The binder, a nanobody, covered a mostly helical surface of an insertion sequence transposase, where nonpolar side chains lay between a glutamate-rich stretch and a stretch rich in lysine. Nothing was measured in a lab: every structure and every effect below was predicted by computer.

Target sequence: MEYKSTRHAKYLCNYHFVWIPKYRRKVLTGEIAEYTKEVLRTIAEELGCEVLALEVMPDHIHLFVNCPPRYAPSYLANYFKGKSARLILKKFPELKKATNGKLWTRSYFVSTSGNISSETIKKYIEEQWVKEGEED

Starting nanobody: QVQLQESGGGLVQPGGSLRLSCAASGSISSIYFMGWYRQPPGKQREWVATISRKGRSFYADSVKGRFAISRDNAKNTVYLQMNDLKPEDTAVYYCNADSWRGSSWGQGTQVTVSS

Structure prediction before any mutation:
Amino acid sequence: MEYKSTRHAKYLCNYHFVWIPKYRRKVLTGEIAEYTKEVLRTIAEELGCEVLALEVMPDHIHLFVNCPPRYAPSYLANYFKGKSARLILKKFPELKKATNGKLWTRSYFVSTSGNISSETIKKYIEEQWVKEGEED
Amino acid sequence: QVQLQESGGGLVQPGGSLRLSCAASGSISSIYFMGWYRQPPGKQREWVATISRKGRSFYADSVKGRFAISRDNAKNTVYLQMNDLKPEDTAVYYCNADSWRGSSWGQGTQVTVSS
Repeated sequence: MEYKSTRHAKYLCNYHFVWIPKYRRKVLTGEIAEYTKEVLRTIAEELGCEVLALEVMPDHIHLFVNCPPRYAPSYLANYFKGKSARLILKKFPELKKATNGKLWTRSYFVSTSGNISSETIKKYIEEQWVKEGEED
Repeated sequence: QVQLQESGGGLVQPGGSLRLSCAASGSISSIYFMGWYRQPPGKQREWVATISRKGRSFYADSVKGRFAISRDNAKNTVYLQMNDLKPEDTAVYYCNADSWRGSSWGQGTQVTVSS
């Protein structure tokens, strides 16, 4: 691992983020998936983050990033989700019907662990569907 | 602020071609994506094509294979080459720039495809 620097700190701030489309819709396919990847990489660049890994699956996103320590994980998640939703829904307005106007659920998973099992990710995704139903 | 100036619209017969241009000025370093939307008569504005800072291009299904978007970074200009034009391509075409501060739009240029 390689540390990065600000004028006040050496840091290694790696985050795994996982989140899903509203209702766990399998909408991240084809051109939508490819555009989503480009959007997320562009947002990371704007924040001064380095994308270590990015997976866009039909029903979830897994983003592994190294970020400056000045950003709280909640700020990062909201920024990635908010900006990406605005850009994606502008190009693919048909997604508004599939997601009732909101591309992503409110929640996200975040971990600073270096490794996350696929079972942990699957559990998060399944739990979000239950929570989304309760909020209705 | 980002200012966008379109040009290249006009009247063309079906099967013909046009090349649209969009020159960007102002705070251009903040732009993530540039591209084109169109508004057909009596319809809502719809996305046509987008190009990223790095030159990755994306197309609406209705124009894929017929339209090509390109970018000249030295001139801060984006082009839309429109080939095999059809009557349903008739619309006002708007240049768009997306930045971290929001979207900027040109005034629009009319493209009419008529026999």

Numbering ran sequentially along each chain, without an antibody scheme. Each candidate was built from, and compared with, the best design so far, called the parent sequence.

Candidate 1 carried F33→Y in CDR1, with S52→D and Y59→K in CDR2. Binder F33 had rested against target Y35, E38, V39 and T42, S52 had hydrogen-bonded to target E38, and Y59 had made a backbone hydrogen bond to target E31. Once the binder acquired these changes, the complex was predicted to be far less stable. No reliable pose emerged. Aspartate facing target E38 plausibly turned a hydrogen bond into repulsion, though no change was isolated.

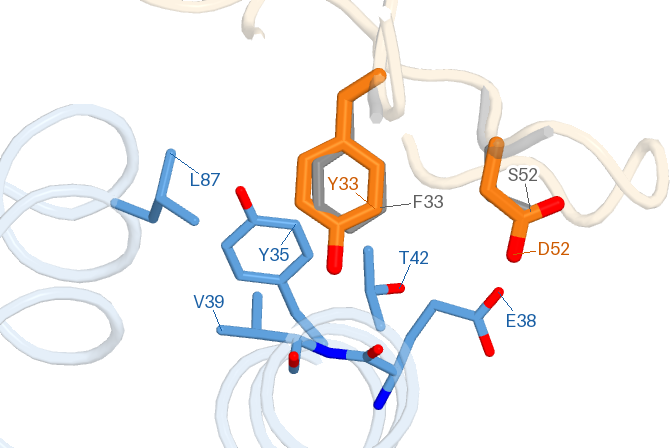
F33→Y and S52→D overlaid on the parent pose near target Y35 and E38, with old side chains gray, new ones orange and target residues blue. Each close-up shows one of several predicted models, with close polar atoms joined by dashes; the discussion ignores those that don't recur across predictions.

Candidate 2 combined R56→E in CDR2 with D98→E and S103→T in CDR3. Binder R56 had formed a salt bridge with target E34, D98 had paired with target K90 and K91, and S103 had hydrogen-bonded to that same K90. Predicted verdict on this variant: strongly destabilizing for binding. Its placement was uncertain, but reversing the charge opposite target E34 was a likely contributor.

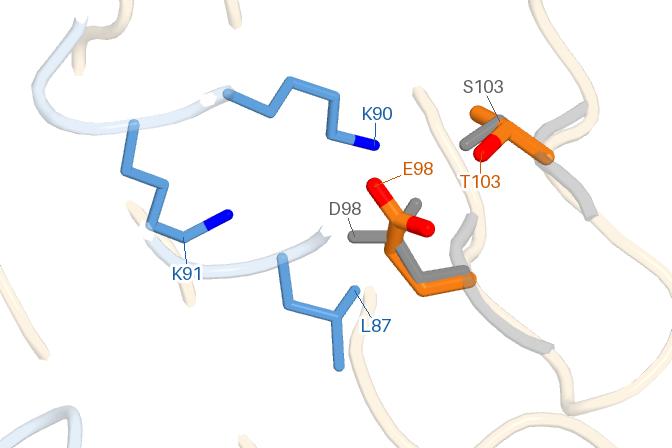
D98→E and S103→T on the parent pose, beside target L87, K90 and K91.

Candidate 3 joined F33→Y to K54→R and F58→Y in CDR2. Binder F33 had sat by target V39, K54 had grazed target E45, and F58 had lain along target E31, E34, Y35 and E38. On a quick computed pass, the set seemed to hurt binding badly. No dependable pose remained, perhaps because one or both added hydroxyls fitted poorly where plain rings had packed.

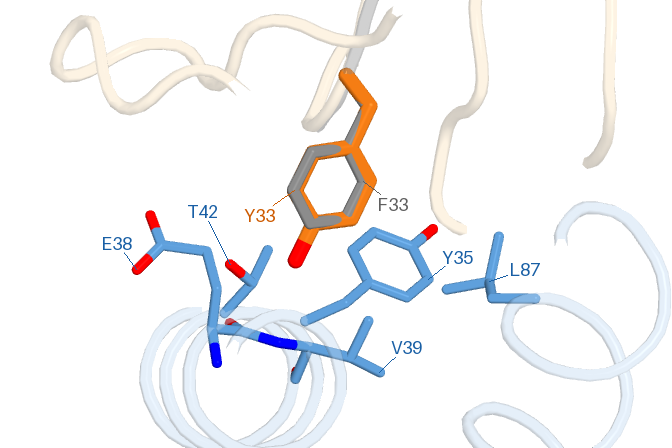
F33→Y on the parent pose, among target Y35, V39 and T42.

Candidate 4 paired F33→T with Y59→R, replacing the ring against target Y35 and V39 and the residue backbone-bonded to target E31. With these in place, the modelled binder appeared to fall far short of the parent sequence. Its contacts could not be assigned. Threonine may have been too small to fill the ring's space.

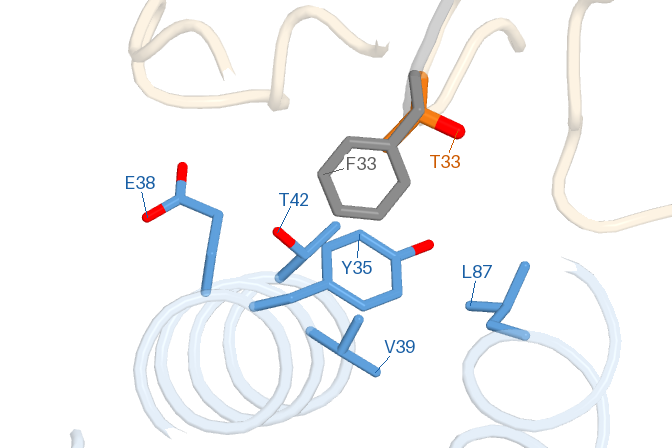
F33→T on the parent pose, facing target Y35, V39 and L87.

Candidate 5 brought K54→R together with S99→T and R101→D in CDR3. Binder K54 had only brushed target E45, and the other two had no consistent partner. With these changes, the predicted hold on the target tightened, and this became the parent sequence. Binder R54 formed salt bridges with target E38 and E45, despite target R41 nearby. Binder T99 made a backbone hydrogen bond to target R86, and D101 paired with target K83. Elsewhere, binder F33 reached target L87, while binder Y37 lost its contacts and D98 its bridge to target K91. Better charge matching on both sides of the site probably outweighed those losses.

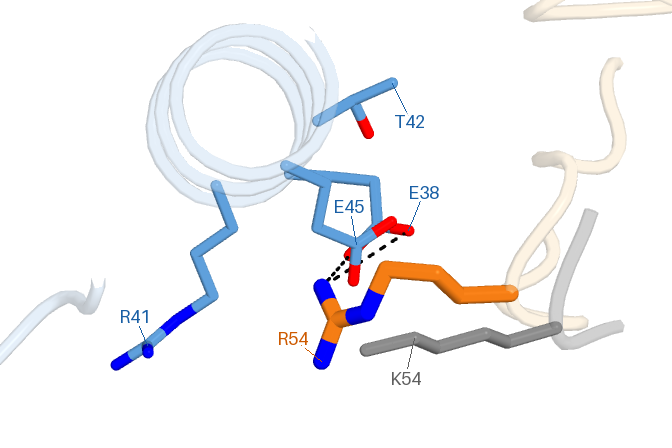
K54→R beside target E38, R41, T42 and E45.

Candidate 6 carried Y32→T in CDR1 and R54→Q. Binder Y32 had leaned on target T42 and hydrogen-bonded to target E46, while R54 had bridged target E38 and E45. Given both changes, the complex was expected to be much less stable. No trustworthy pose resulted. Losing the tyrosine, the positive charge or both could have accounted for it.

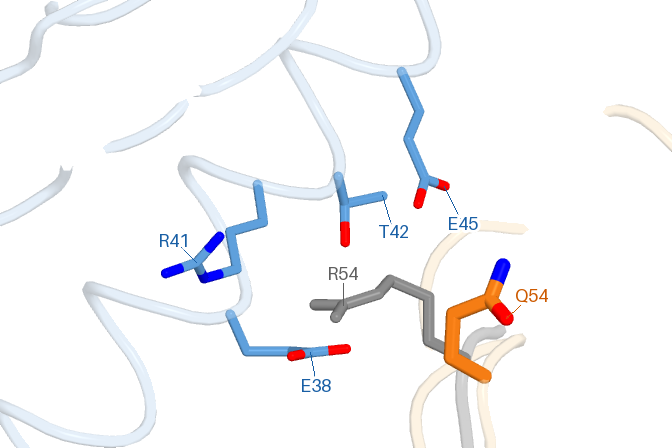
R54→Q on the parent pose, near target E38, R41 and E45.

Candidate 7 combined Y32→K with W100→L in CDR3. Binder Y32 had touched target T42 and E46, and W100 had spanned target T42, I43, E46, K83 and L87. The computed verdict on this variant was strongly destabilizing for binding, and its pose was unresolved. Lysine might have suited nearby target E46 in charge yet failed to replace a flat ring. The leucine's share could not be separated.

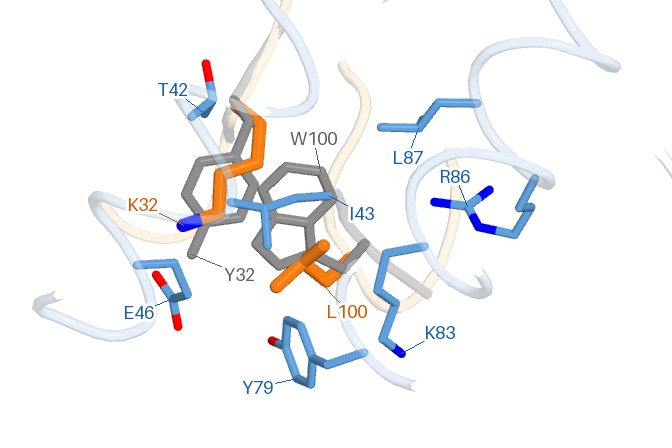
W100→L and Y32→K on the parent pose, by target T42, I43, E46 and K83.

Candidate 8 made one CDR3 change, G102→D, where glycine had scarcely reached target R86. A quick pass suggested better predicted binding, and the change entered the parent sequence. Binder D102 made a backbone hydrogen bond to target R86, while binder R54 let go of target E45. Aspartate may have steadied the loop and suited the basic surroundings, although it formed no salt bridge.

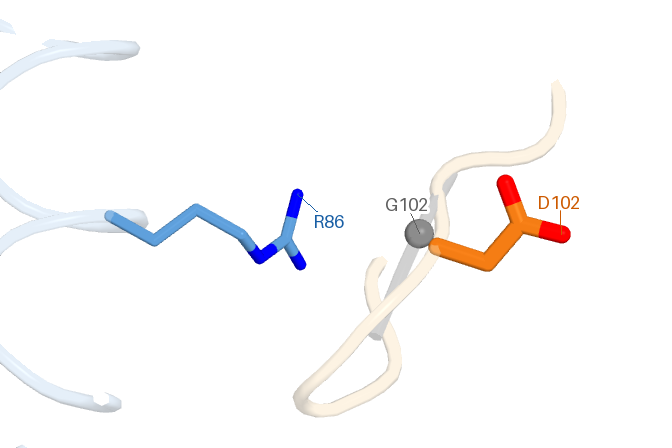
G102→D next to target R86.

Candidate 9 made one CDR1 change, F33→L, where the ring had nestled among target Y35, E38, V39 and L87. With leucine in place, the binder was predicted to underperform the parent sequence by a wide margin. It could not be placed reliably. This isolated change suggested that hydrophobicity was not enough, and that phenylalanine's size and flat shape mattered.

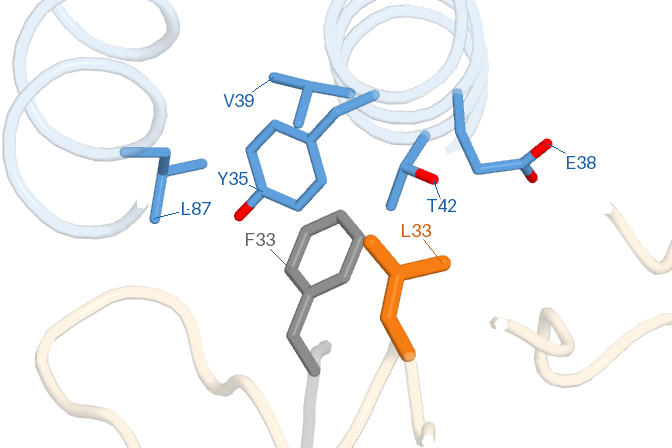
F33→L among target Y35, E38, V39, T42 and L87.

Candidate 10 carried F33→K, F58→K and W100→M. Both binder phenylalanines had pressed against target Y35 and E38, and the tryptophan had covered target I43, E46 and their neighbours. With these changes, the modelled hold loosened. The binder took a different pose, in which K33 paired with target E38 but sat near like-charged target K91, and K58 had no lasting contact. Binder M100 touched target T42 and made a backbone hydrogen bond to target K83. The new salt bridge apparently did not repay the lost aromatic packing.

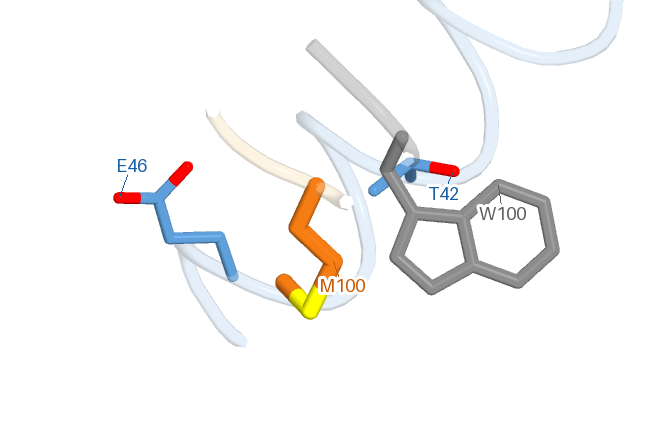
W100→M near target T42 and E46, with the parent binder overlaid on the candidate's pose.

Candidate 11 paired W100→D with D102→E. Both binder residues had made backbone hydrogen bonds to target R86, and W100 had also covered target I43 and L87. Once the binder acquired the pair, the complex was predicted to be far less stable. Binder D100 formed salt bridges with target K83 and R86, and E102 made a backbone hydrogen bond to target K90. However, position 100 left the nonpolar patch, and binder F58 and Y59 lost target E31. Charge pairing was probably a poor substitute for burying that patch.

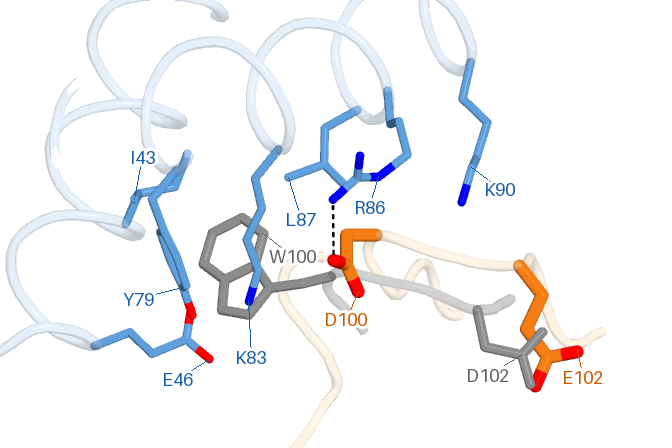
W100→D and D102→E near target I43, K83, R86 and K90.

Candidate 12 combined S52→Y with Y59→F. The serine had hydrogen-bonded to target E38, and the tyrosine had been backbone-bonded to target E31. Predicted verdict for this entry: severely destabilizing for binding. No credible pose was found. Because a backbone bond need not depend on the side chain, crowding at binder position 52 seemed the likelier cause.

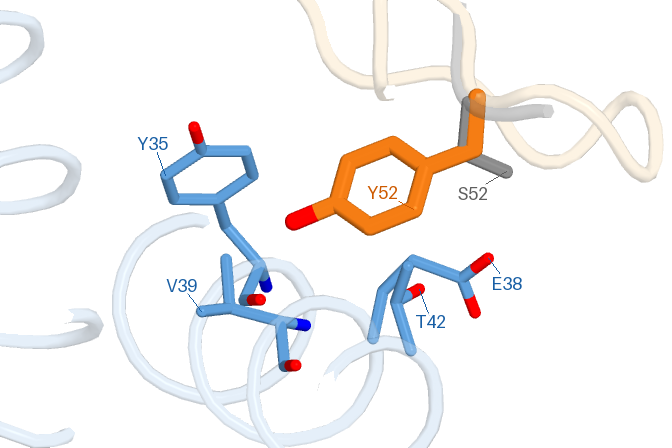
S52→Y on the parent pose, beside target Y35, E38 and T42.

Candidate 13 joined R53→S in CDR2 to W100→L. Binder R53 had no regular partner, whereas W100 had contacted target T42, I43, E46, K83, R86 and L87. On a quick computed pass, the pair seemed to help binding, and both entered the parent sequence. Binder S53 stayed free, while L100 kept packing against target I43, E46 and K83 and retained the backbone bond to target R86. Binder F33 gained target T42 and binder W47 gained target E31, though D102 lost its bond to target R86. The smaller hydrophobe may have let the binder settle differently, but removing the arginine could also have helped. In hindsight, Y32→K looked the likelier problem in candidate 7.

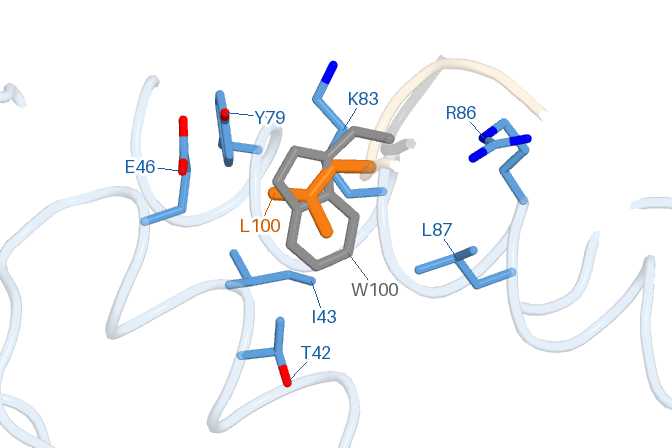
W100→L among target I43, E46, K83 and R86.

Candidate 14 carried Y32→W, R56→H and T99→S. Binder Y32 had hydrogen-bonded to target E46, R56 had paired with target E34, and T99 had been backbone-bonded to target R86. With these in place, the modelled binder appeared to trail the parent sequence badly. Binder W32 packed against target T42, I43 and E46 without the hydrogen bond, H56 bonded to target E38 but lacked the salt bridge, and S99 kept its backbone bond. Binder F33 lost target T42 and L87. Missing polar links and disturbed central packing may both have contributed.

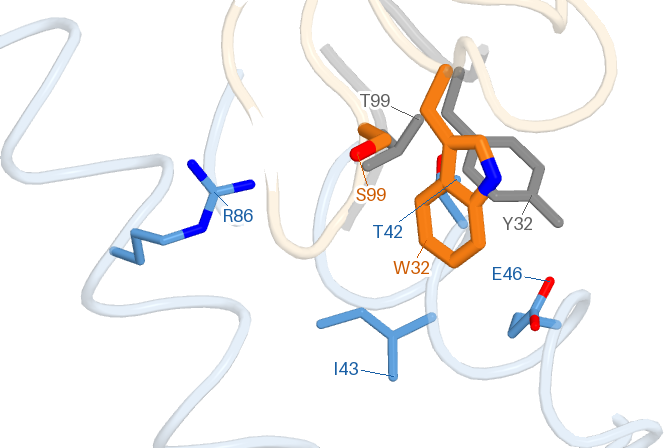
Y32→W and T99→S near target T42, I43, E46 and R86.

Candidate 15 combined F33→L, R54→Y and F58→W. All three binder residues had touched target E38, the arginine through a salt bridge, and both rings had met target Y35. With these changes, the predicted hold loosened sharply, leaving no settled pose. F33→L had already been costly alone, so little could be inferred about its companions.

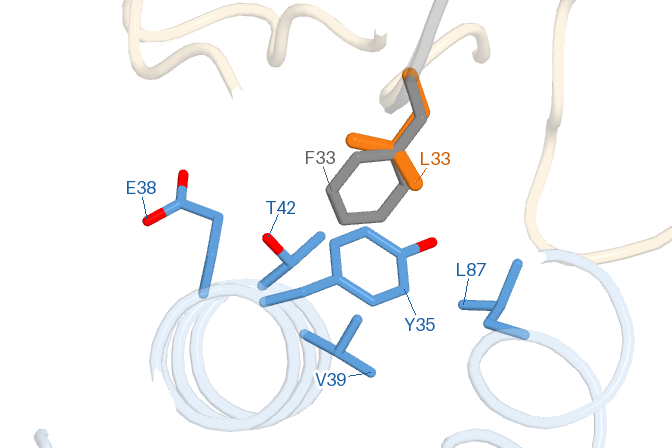
F33→L on the parent pose, against target Y35, V39 and L87.

Candidate 16 carried F33→W, D98→L and L100→Y. Binder F33 had lain between target V39 and L87, D98 had paired with target K90, and L100 had touched target I43, E46 and K83. Given this set, the complex was expected to be much less stable. Its geometry was uncertain, so crowding by the larger rings and the missing charge pair remained only possible explanations.

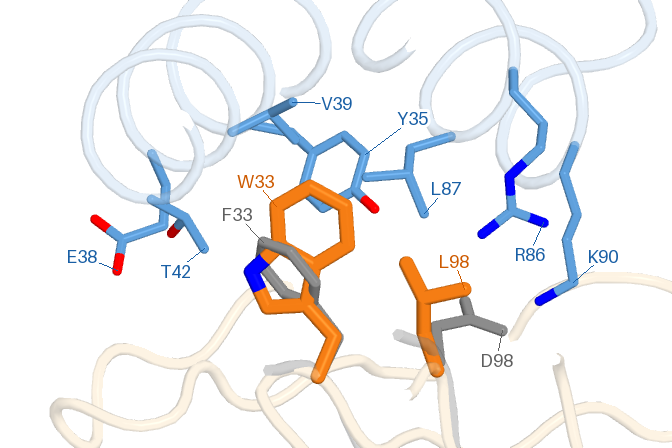
F33→W and D98→L on the parent pose, near target Y35, V39, L87 and K90.

The best design was candidate 13, which differed from the start by R53→S, K54→R, S99→T, W100→L, R101→D and G102→D. Its predicted binding was far better than the starting nanobody's, and its interface was modelled with confidence.

Final sequence: QVQLQESGGGLVQPGGSLRLSCAASGSISSIYFMGWYRQPPGKQREWVATISSRGRSFYADSVKGRFAISRDNAKNTVYLQMNDLKPEDTAVYYCNADTLDDSSWGQGTQVTVSS

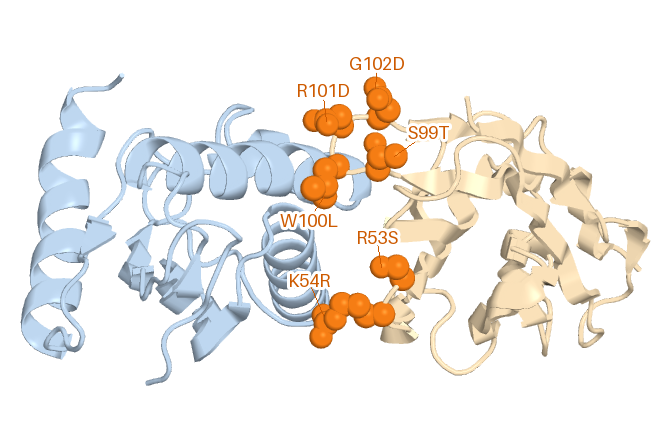
The whole final complex, with the target pale blue, the binder pale orange and side chains that differ from the start as orange spheres.

Overall, the predictions favored a closely fitted nonpolar centre with matched charges on either side. Binder position 33 preferred phenylalanine against target Y35, V39 and L87, and every candidate replacing it fared worse. Binder Y32, bonded to target E46, small polar S52, bonded to target E38, and F58 also seemed worth keeping, although they were changed only in combinations. Position 100 accepted tryptophan or leucine over target I43, and the untested framework residues Y37, W47 and T50 met target K91.

Around that centre, the favored binder set R54 and R56 against target E38 and E34, and D98 and D101 against target K90 and K83, with the gain from aspartate at 102 shown on its own. The predictions argued against acids facing the target's glutamates, extra bulk at binder positions 33 and 52, and trading nonpolar packing for charged side chains, even where new salt bridges formed.